# A nanobody against cytidine deaminase

The surface this nanobody covers on a Bacillota cytidine deaminase runs from the enzyme's N-terminus across several strands, loops and helix ends. All structures and outcomes here are computed, and no experiment backs them.

Target sequence: MDREALIEAAKQAREKAYVPYSKFQVGAALLTTNGKVIQGCNVENASYGLTNCAERTALFKAISDGESTFAAMAVIGDTEEPISPCGACRQVMVELCPPDMPVILTNLKGDVTETTVKALLPGAFDKEDLAYDRTDQT

Starting nanobody: QVQLVESGGGLVQAGGSLRLSCAASGSGVRFLPMGWYRQAPGKQRDFLAVITTSGGTLYADSVKGRFTISRDNAKNTAYLQMNSLKVEDTAVYYCAALTDDRPRGYYWGQGTQVTVSS

Predicted structure:
């Protein structure tokens, strides 16, 4: 498995998104430490608190299937810059993924940002930073 | 006690090659993904490559085509073959690994210096 194959898996997952409200499809692919690829797409709900991002869908599916250790993730959306995960997805990644796990963010134009879980939510375990972020919306 | 020990760093001219090794040891643990990162002075530690226990790999764009990660599961050793080295590759190179007893916490080696001269 190389990076392009993980991105392609995320792109295929994106096509299955349930997005009647935003029309904005996102796909994710999660590479487990034993080489499995778990795909996810965003699944919207009329209640915003029940909407599930592609990243969370892949992570929750992986956990439900008994996969608990992860080596990398790719996320793709139709954006001008490589897609930026929402705050809730960043928080779930911090919970379930190693802080230094690579996260590959991309768009349909082939632009790529390579980052890590902890870079996506700096100071994730600092209570004051988390409270401030919710006030200012990230 | 989990320990990762890098070796193979040194001084090399641009266009040259180096092979880094990372020997991982630890009683009663399995080493899951193993990876390589680097940190240049004043910069954040950058991801380079990761390899799973089944041999699946992921590379950063900056090194794809020039660097190759491999592993020997029997020896708990990961390798980074670095070809076509550039001055910009100058950094401390770190090995990283997850173990089955701490699946969220990377263990890190002490690092090995790679210096590429023009």
């Amino acid at each position: 498995m190389d990076r392009e194959a993980l991105i392609e898996a995320a792109k295929q997952a994106r096509e299955k998104a349930y997005v009647p409200y935003s029309k904005f499809q996102v796909g994710a692919a999660l590479l487990t430490t034993n080489g499995k690829v778990i795909q996810g797409c965003n699944v919207e709900n009329a209640s915003y608190g029940l909407t599930n991002c592609a990243e969370r869908t892949a992570l929750f599916k992986a956990i439900s299937d008994g996969e608990s250790t992860f080596a990398a993730m790719a996320v793709i959306g139709d954006t001008e810059e490589p897609i930026s995960p929402c705050g809730a997805c960043r928080q779930v990644m911090v919970e379930l993924c190693p802080p230094d796990m690579p996260v590959i963010l991309t768009n349909l134009k082939g632009d790529v940002t390579e980052t890590t879980v902890k870079a996506l939510l700096p100071g994730a375990f600092d209570k004051e930073d988390l409270a401030y972020d919710r006030t200012d919306q990230t | 006690q989990v320990q990762l020990v890098e070796s193979g760093g040194g001084l090399v001219q641009a266009g040259g090659s180096l092979r880094l090794s990372c020997a991982a040891s630890g009683s009663g643990v399995r080493f899951l993904p193993m990876g390589w990162y680097r940190q240049a002075p004043g910069k954040q530690r950058d991801f380079l490559a990761v390899i799973t226990t089944s041999g699946g790999t992921l590379y950063a764009d900056s090194v794809k085509g020039r660097f190759t990660i491999s592993r020997d599961n029997a020896k708990n050793t990961a390798y980074l073959q670095m070809n076509s080295l550039k001055v910009e590759d100058t950094a401390v190179y770190y090995c990283a690994a997850l173990t089955d007893d701490r699946p969220r916490g990377y263990y890190w080696g002490q690092g090995t210096q790679v210096t590429v001269s023009s």

Numbering is sequential along each chain, with no antibody scheme applied. Each trial makes one substitution in the baseline, the best binder so far.

## Trial 1

What does L to F at position 58, in CDR2, do?

Result: The design ranks lower. Binder L58 packs against target R3, P102 and I104, whereas the variant has no reliable pose. A rigid aromatic ring may fit this patch poorly.

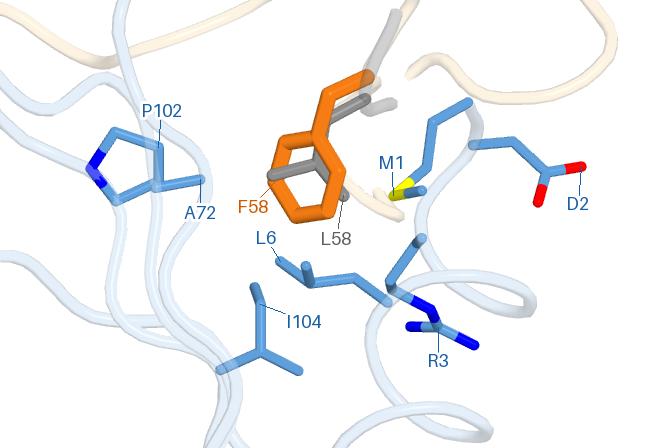
L to F at position 58 near target R3, P102 and I104, with the old side chain gray, the new one orange and the target blue. Here and below, any dashes link polar atoms that lie close in one sampled model; some don't hold up in repeat predictions, and the text doesn't count them.

## Trial 2

How does T to D at position 52, in CDR2, fare?

Result: Computed binding goes down. Binder T52 rests on target L31, T33 and G35, and the aspartate variant cannot be placed confidently. This site probably suits threonine's methyl group better than a carboxylate.

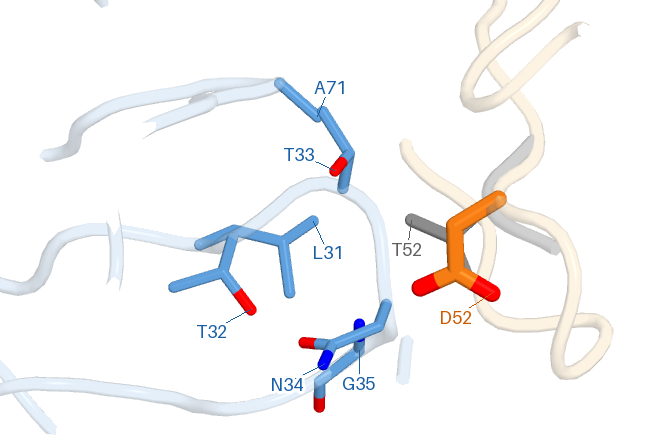
T to D at position 52, laid onto the earlier pose, near target L31, T33 and G35.

## Trial 3

What follows from T to A at position 57, in CDR2?

Result: The design ranks far higher and becomes the baseline. Binder T57 hydrogen-bonds to the backbone of target M1, while alanine only grazes M1 and D2. Binder L58 also loses its packing on target P102, and binder Y106 on target D100. These losses leave the gain unexplained.

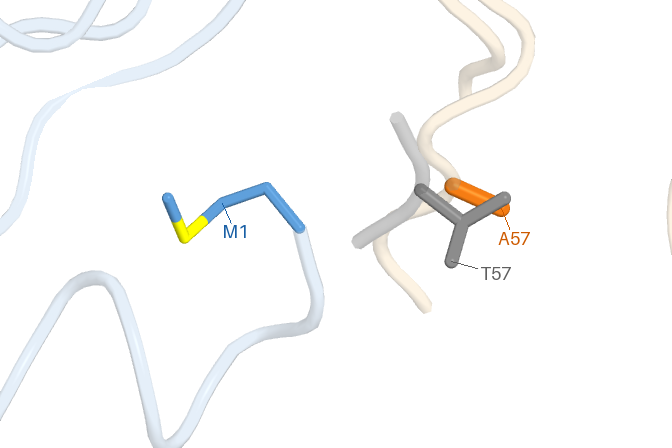
T to A at position 57, beside target M1.

## Trial 4

Does Y to L at position 59, in CDR2, matter?

Result: Computed binding goes up, and the leucine is carried forward. Both side chains merely brush target R3 and E114, so the contacts offer no explanation.

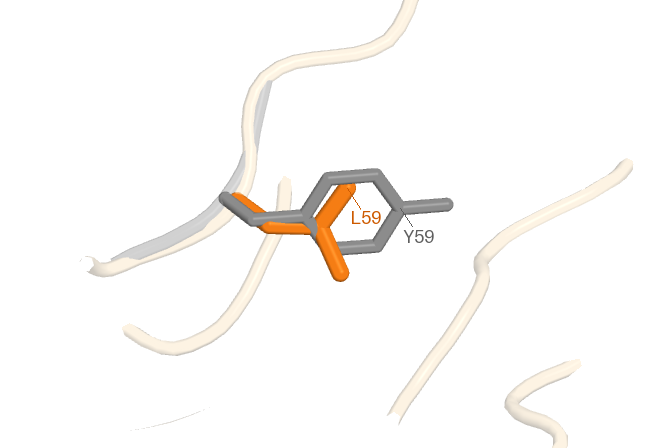
Y to L at position 59, with no target residue close enough to draw.

## Trial 5

What happens with A to T at position 57, restoring the original residue?

Result: This variant ranks lower. Binder A57 hardly reaches target D2, while threonine regains a backbone hydrogen bond with target M1. As in trial 3, an extra hydrogen bond does not guarantee a better rank.

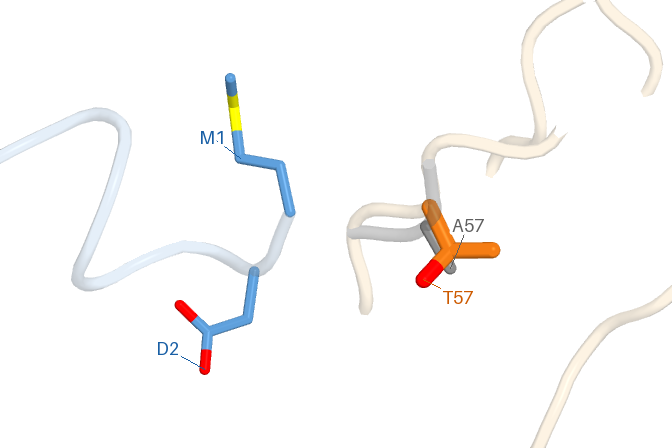
A to T at position 57, near target M1 and D2.

## Trial 6

What is the effect of T to H at position 53, in CDR2?

Result: Computed binding goes down sharply. Binder T53 bonds to the backbone of target T33 through both its backbone and its side chain, and histidine yields no dependable pose. The ring may be too bulky for so close an approach.

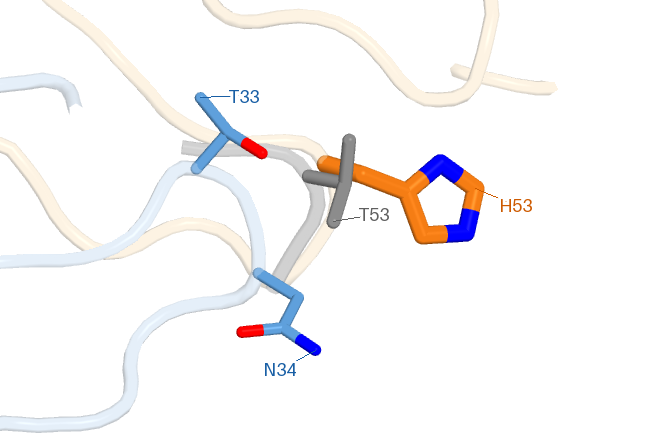
T to H at position 53, laid onto the earlier pose, near target T33 and N34.

## Trial 7

How does Y to F at position 106, in CDR3, compare?

Result: It ranks far lower. Binder Y106 packs on target P98, and phenylalanine, which lacks the hydroxyl, packs on both P98 and D100. Binder D61 also comes near the like-charged target E4. Either that repulsion or the missing hydroxyl could contribute.

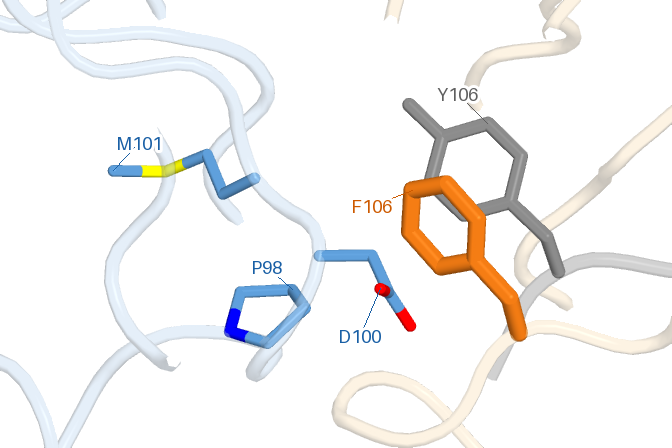
Y to F at position 106, near target P98, D100 and M101.

## Trial 8

What comes of G to K at position 56, in CDR2?

Result: The rank is about the same, so glycine stays. Binder G56 has no consistent contact, while lysine packs on target G35 and hydrogen-bonds to its backbone. The cost of ordering a flexible side chain may offset these additions.

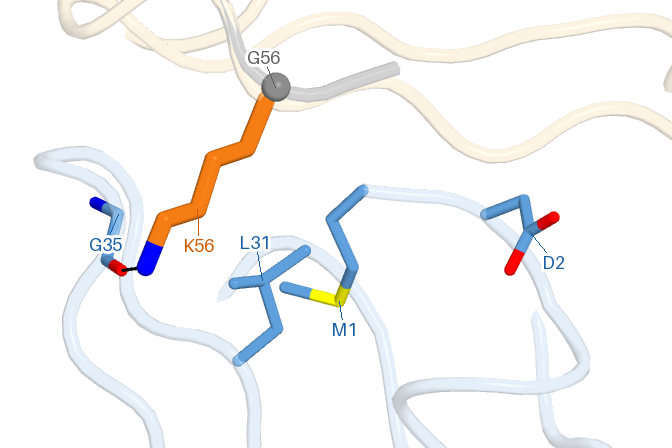
G to K at position 56, near target M1, D2, L31 and G35.

## Trial 9

What about Y to S at position 106?

Result: Computed binding holds roughly level, and tyrosine stays. Serine trades the packing on target P98 for a hydrogen bond to target D100, and the pose shifts. Binder F31, P33 and D100 gain contacts with target T33, A71 and C97 respectively, while binder L32 leaves target T33 and T69, and binder P103 leaves T69. Taken with trial 7, this suggests a hydroxyl helps here, though the shift clouds the comparison.

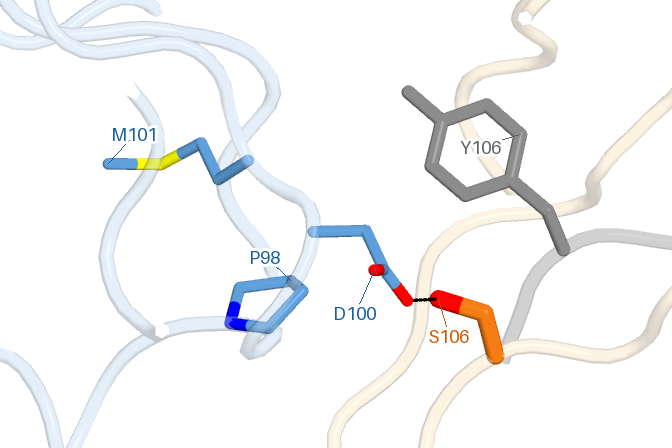
Y to S at position 106, near target P98, D100 and M101.

## Trial 10

Where does R to P at position 104, in CDR3, lead?

Result: The design ranks much lower. Binder R104 packs on target L96, whereas proline lies against target C97 and P98 in a shifted pose. Binder P103 loses target T69, although binder K64 moves away from the like-charged target R3. A second consecutive proline may constrain the loop unfavorably.

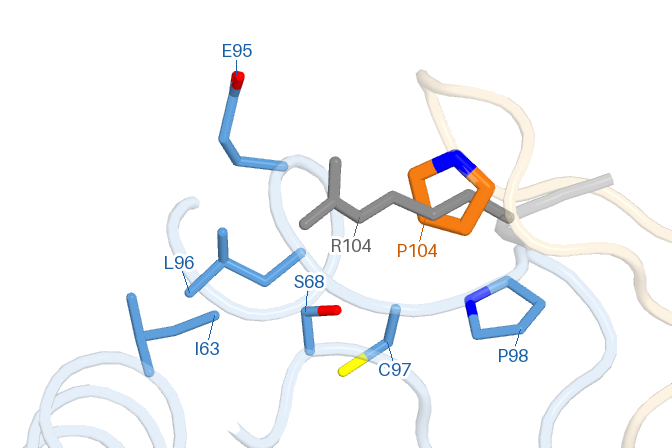
R to P at position 104, near target E95, L96, C97 and P98.

## Trial 11

What does V to M at position 50, in CDR2, change?

Result: Computed binding goes down steeply. Binder V50 lightly touches target A71 and P102, and no convincing pose emerges with methionine. There may be too little room for the longer side chain.

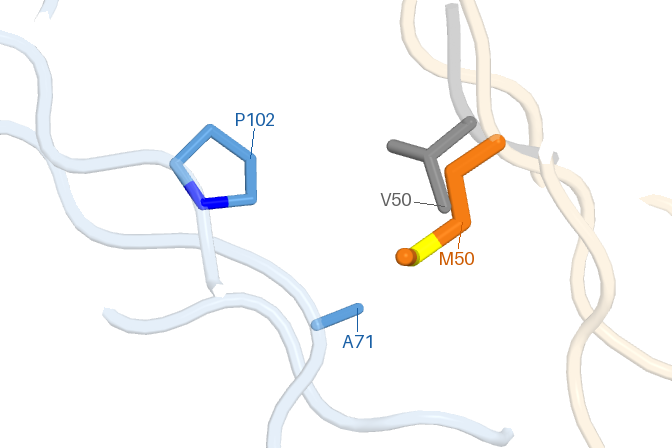
V to M at position 50, near target A71 and P102.

## Trial 12

How does P to S at position 33, in CDR1, turn out?

Result: It ranks far higher and is the new baseline. Both residues pack on target T33, so the contacts do not account for the gain. Removing proline's ring may let the binder's backbone settle more comfortably.

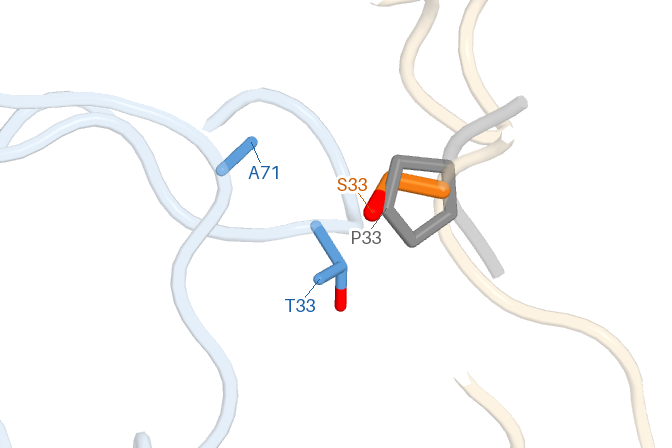
P to S at position 33, near target T33 and A71.

## Trial 13

What happens with T to N at position 52?

Result: Computed binding goes down by a wide margin. Asparagine keeps threonine's packing on target T33 and G35 but loses L31. The backbone hydrogen bond that binder A57 makes with target M1 in this baseline also disappears. Since neutral asparagine and charged aspartate both rank lower, threonine's shape and methyl group probably matter.

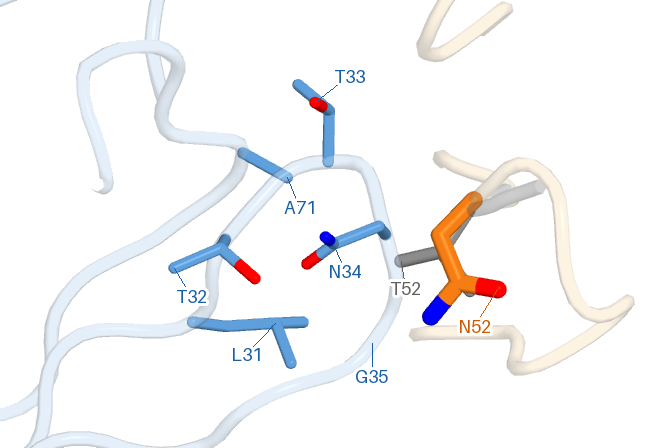
T to N at position 52, near target L31, T33 and G35.

## Trial 14

What is the effect of L to G at position 58?

Result: The variant ranks far lower. Binder L58 packs on target R3 and I104, but with glycine the binder adopts a different pose, where this position just skims target K23. Leucine likely helps hold the binder on its site.

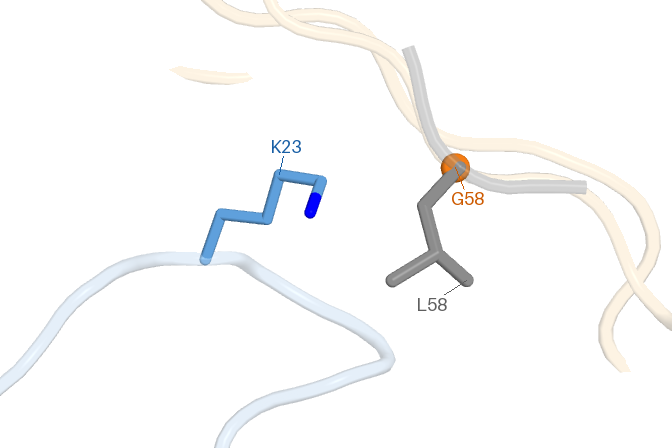
L to G at position 58, with the old binder laid onto the new pose, near target K23.

## Trial 15

How does S to A at position 33 fare?

Result: Computed binding is essentially unchanged, and serine stays. Both residues pack on target T33. The hydroxyl seems dispensable, suggesting that the gain in trial 12 comes from removing proline.

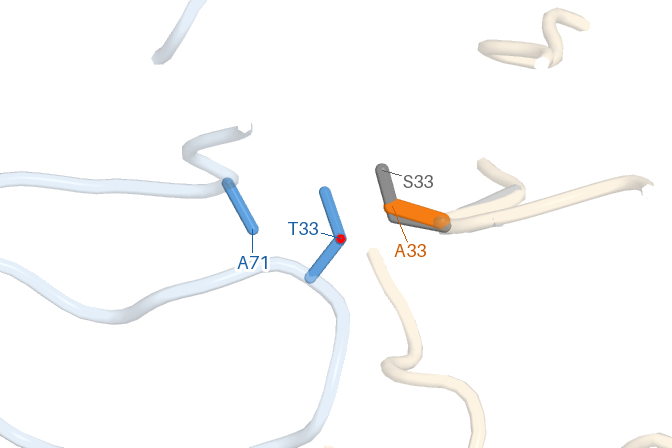
S to A at position 33, near target T33 and A71.

## The final design

The best design carries P to S at position 33, T to A at position 57 and Y to L at position 59. It ranks far higher than the start, with a confidently predicted interface.

Final nanobody: QVQLVESGGGLVQAGGSLRLSCAASGSGVRFLSMGWYRQAPGKQRDFLAVITTSGGALLADSVKGRFTISRDNAKNTAYLQMNSLKVEDTAVYYCAALTDDRPRGYYWGQGTQVTVSS

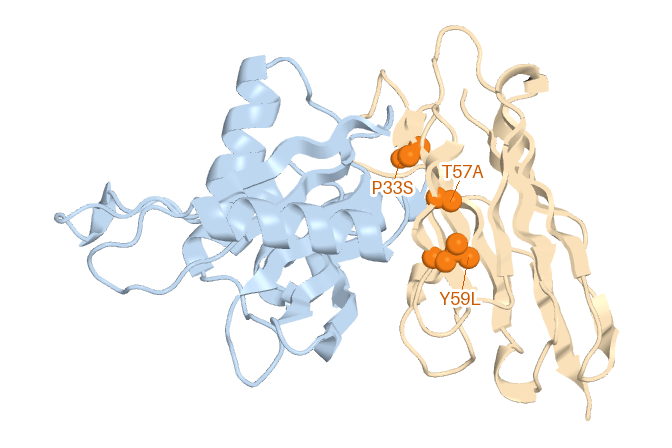
The final complex, with the target pale blue, the binder pale orange and the substituted side chains as orange spheres.

## What this target wants

The predictions favor a compact CDR2 against target L31 and T33 to G35. Binder T52 packs there, while T53 and S54 hydrogen-bond to the target's backbone. Binder position 58 suits leucine, lying against target R3 and I104. Serine or alanine is favored at binder position 33, alanine at 57 and leucine at 59.

In CDR3, the models favor keeping R104 against target L96 and a hydroxyl-bearing residue at 106, near target P98 and D100. The framework contributes too, though no trial varies it: binder Y37 and W108 meet target D100, F47 packs on target P102, and D61 and K64 form salt bridges with target R3 and E4.

In the binder, the predictions argue against methionine at 50, aspartate or asparagine at 52, histidine at 53, phenylalanine or glycine at 58, proline at 33 or 104, and phenylalanine at 106.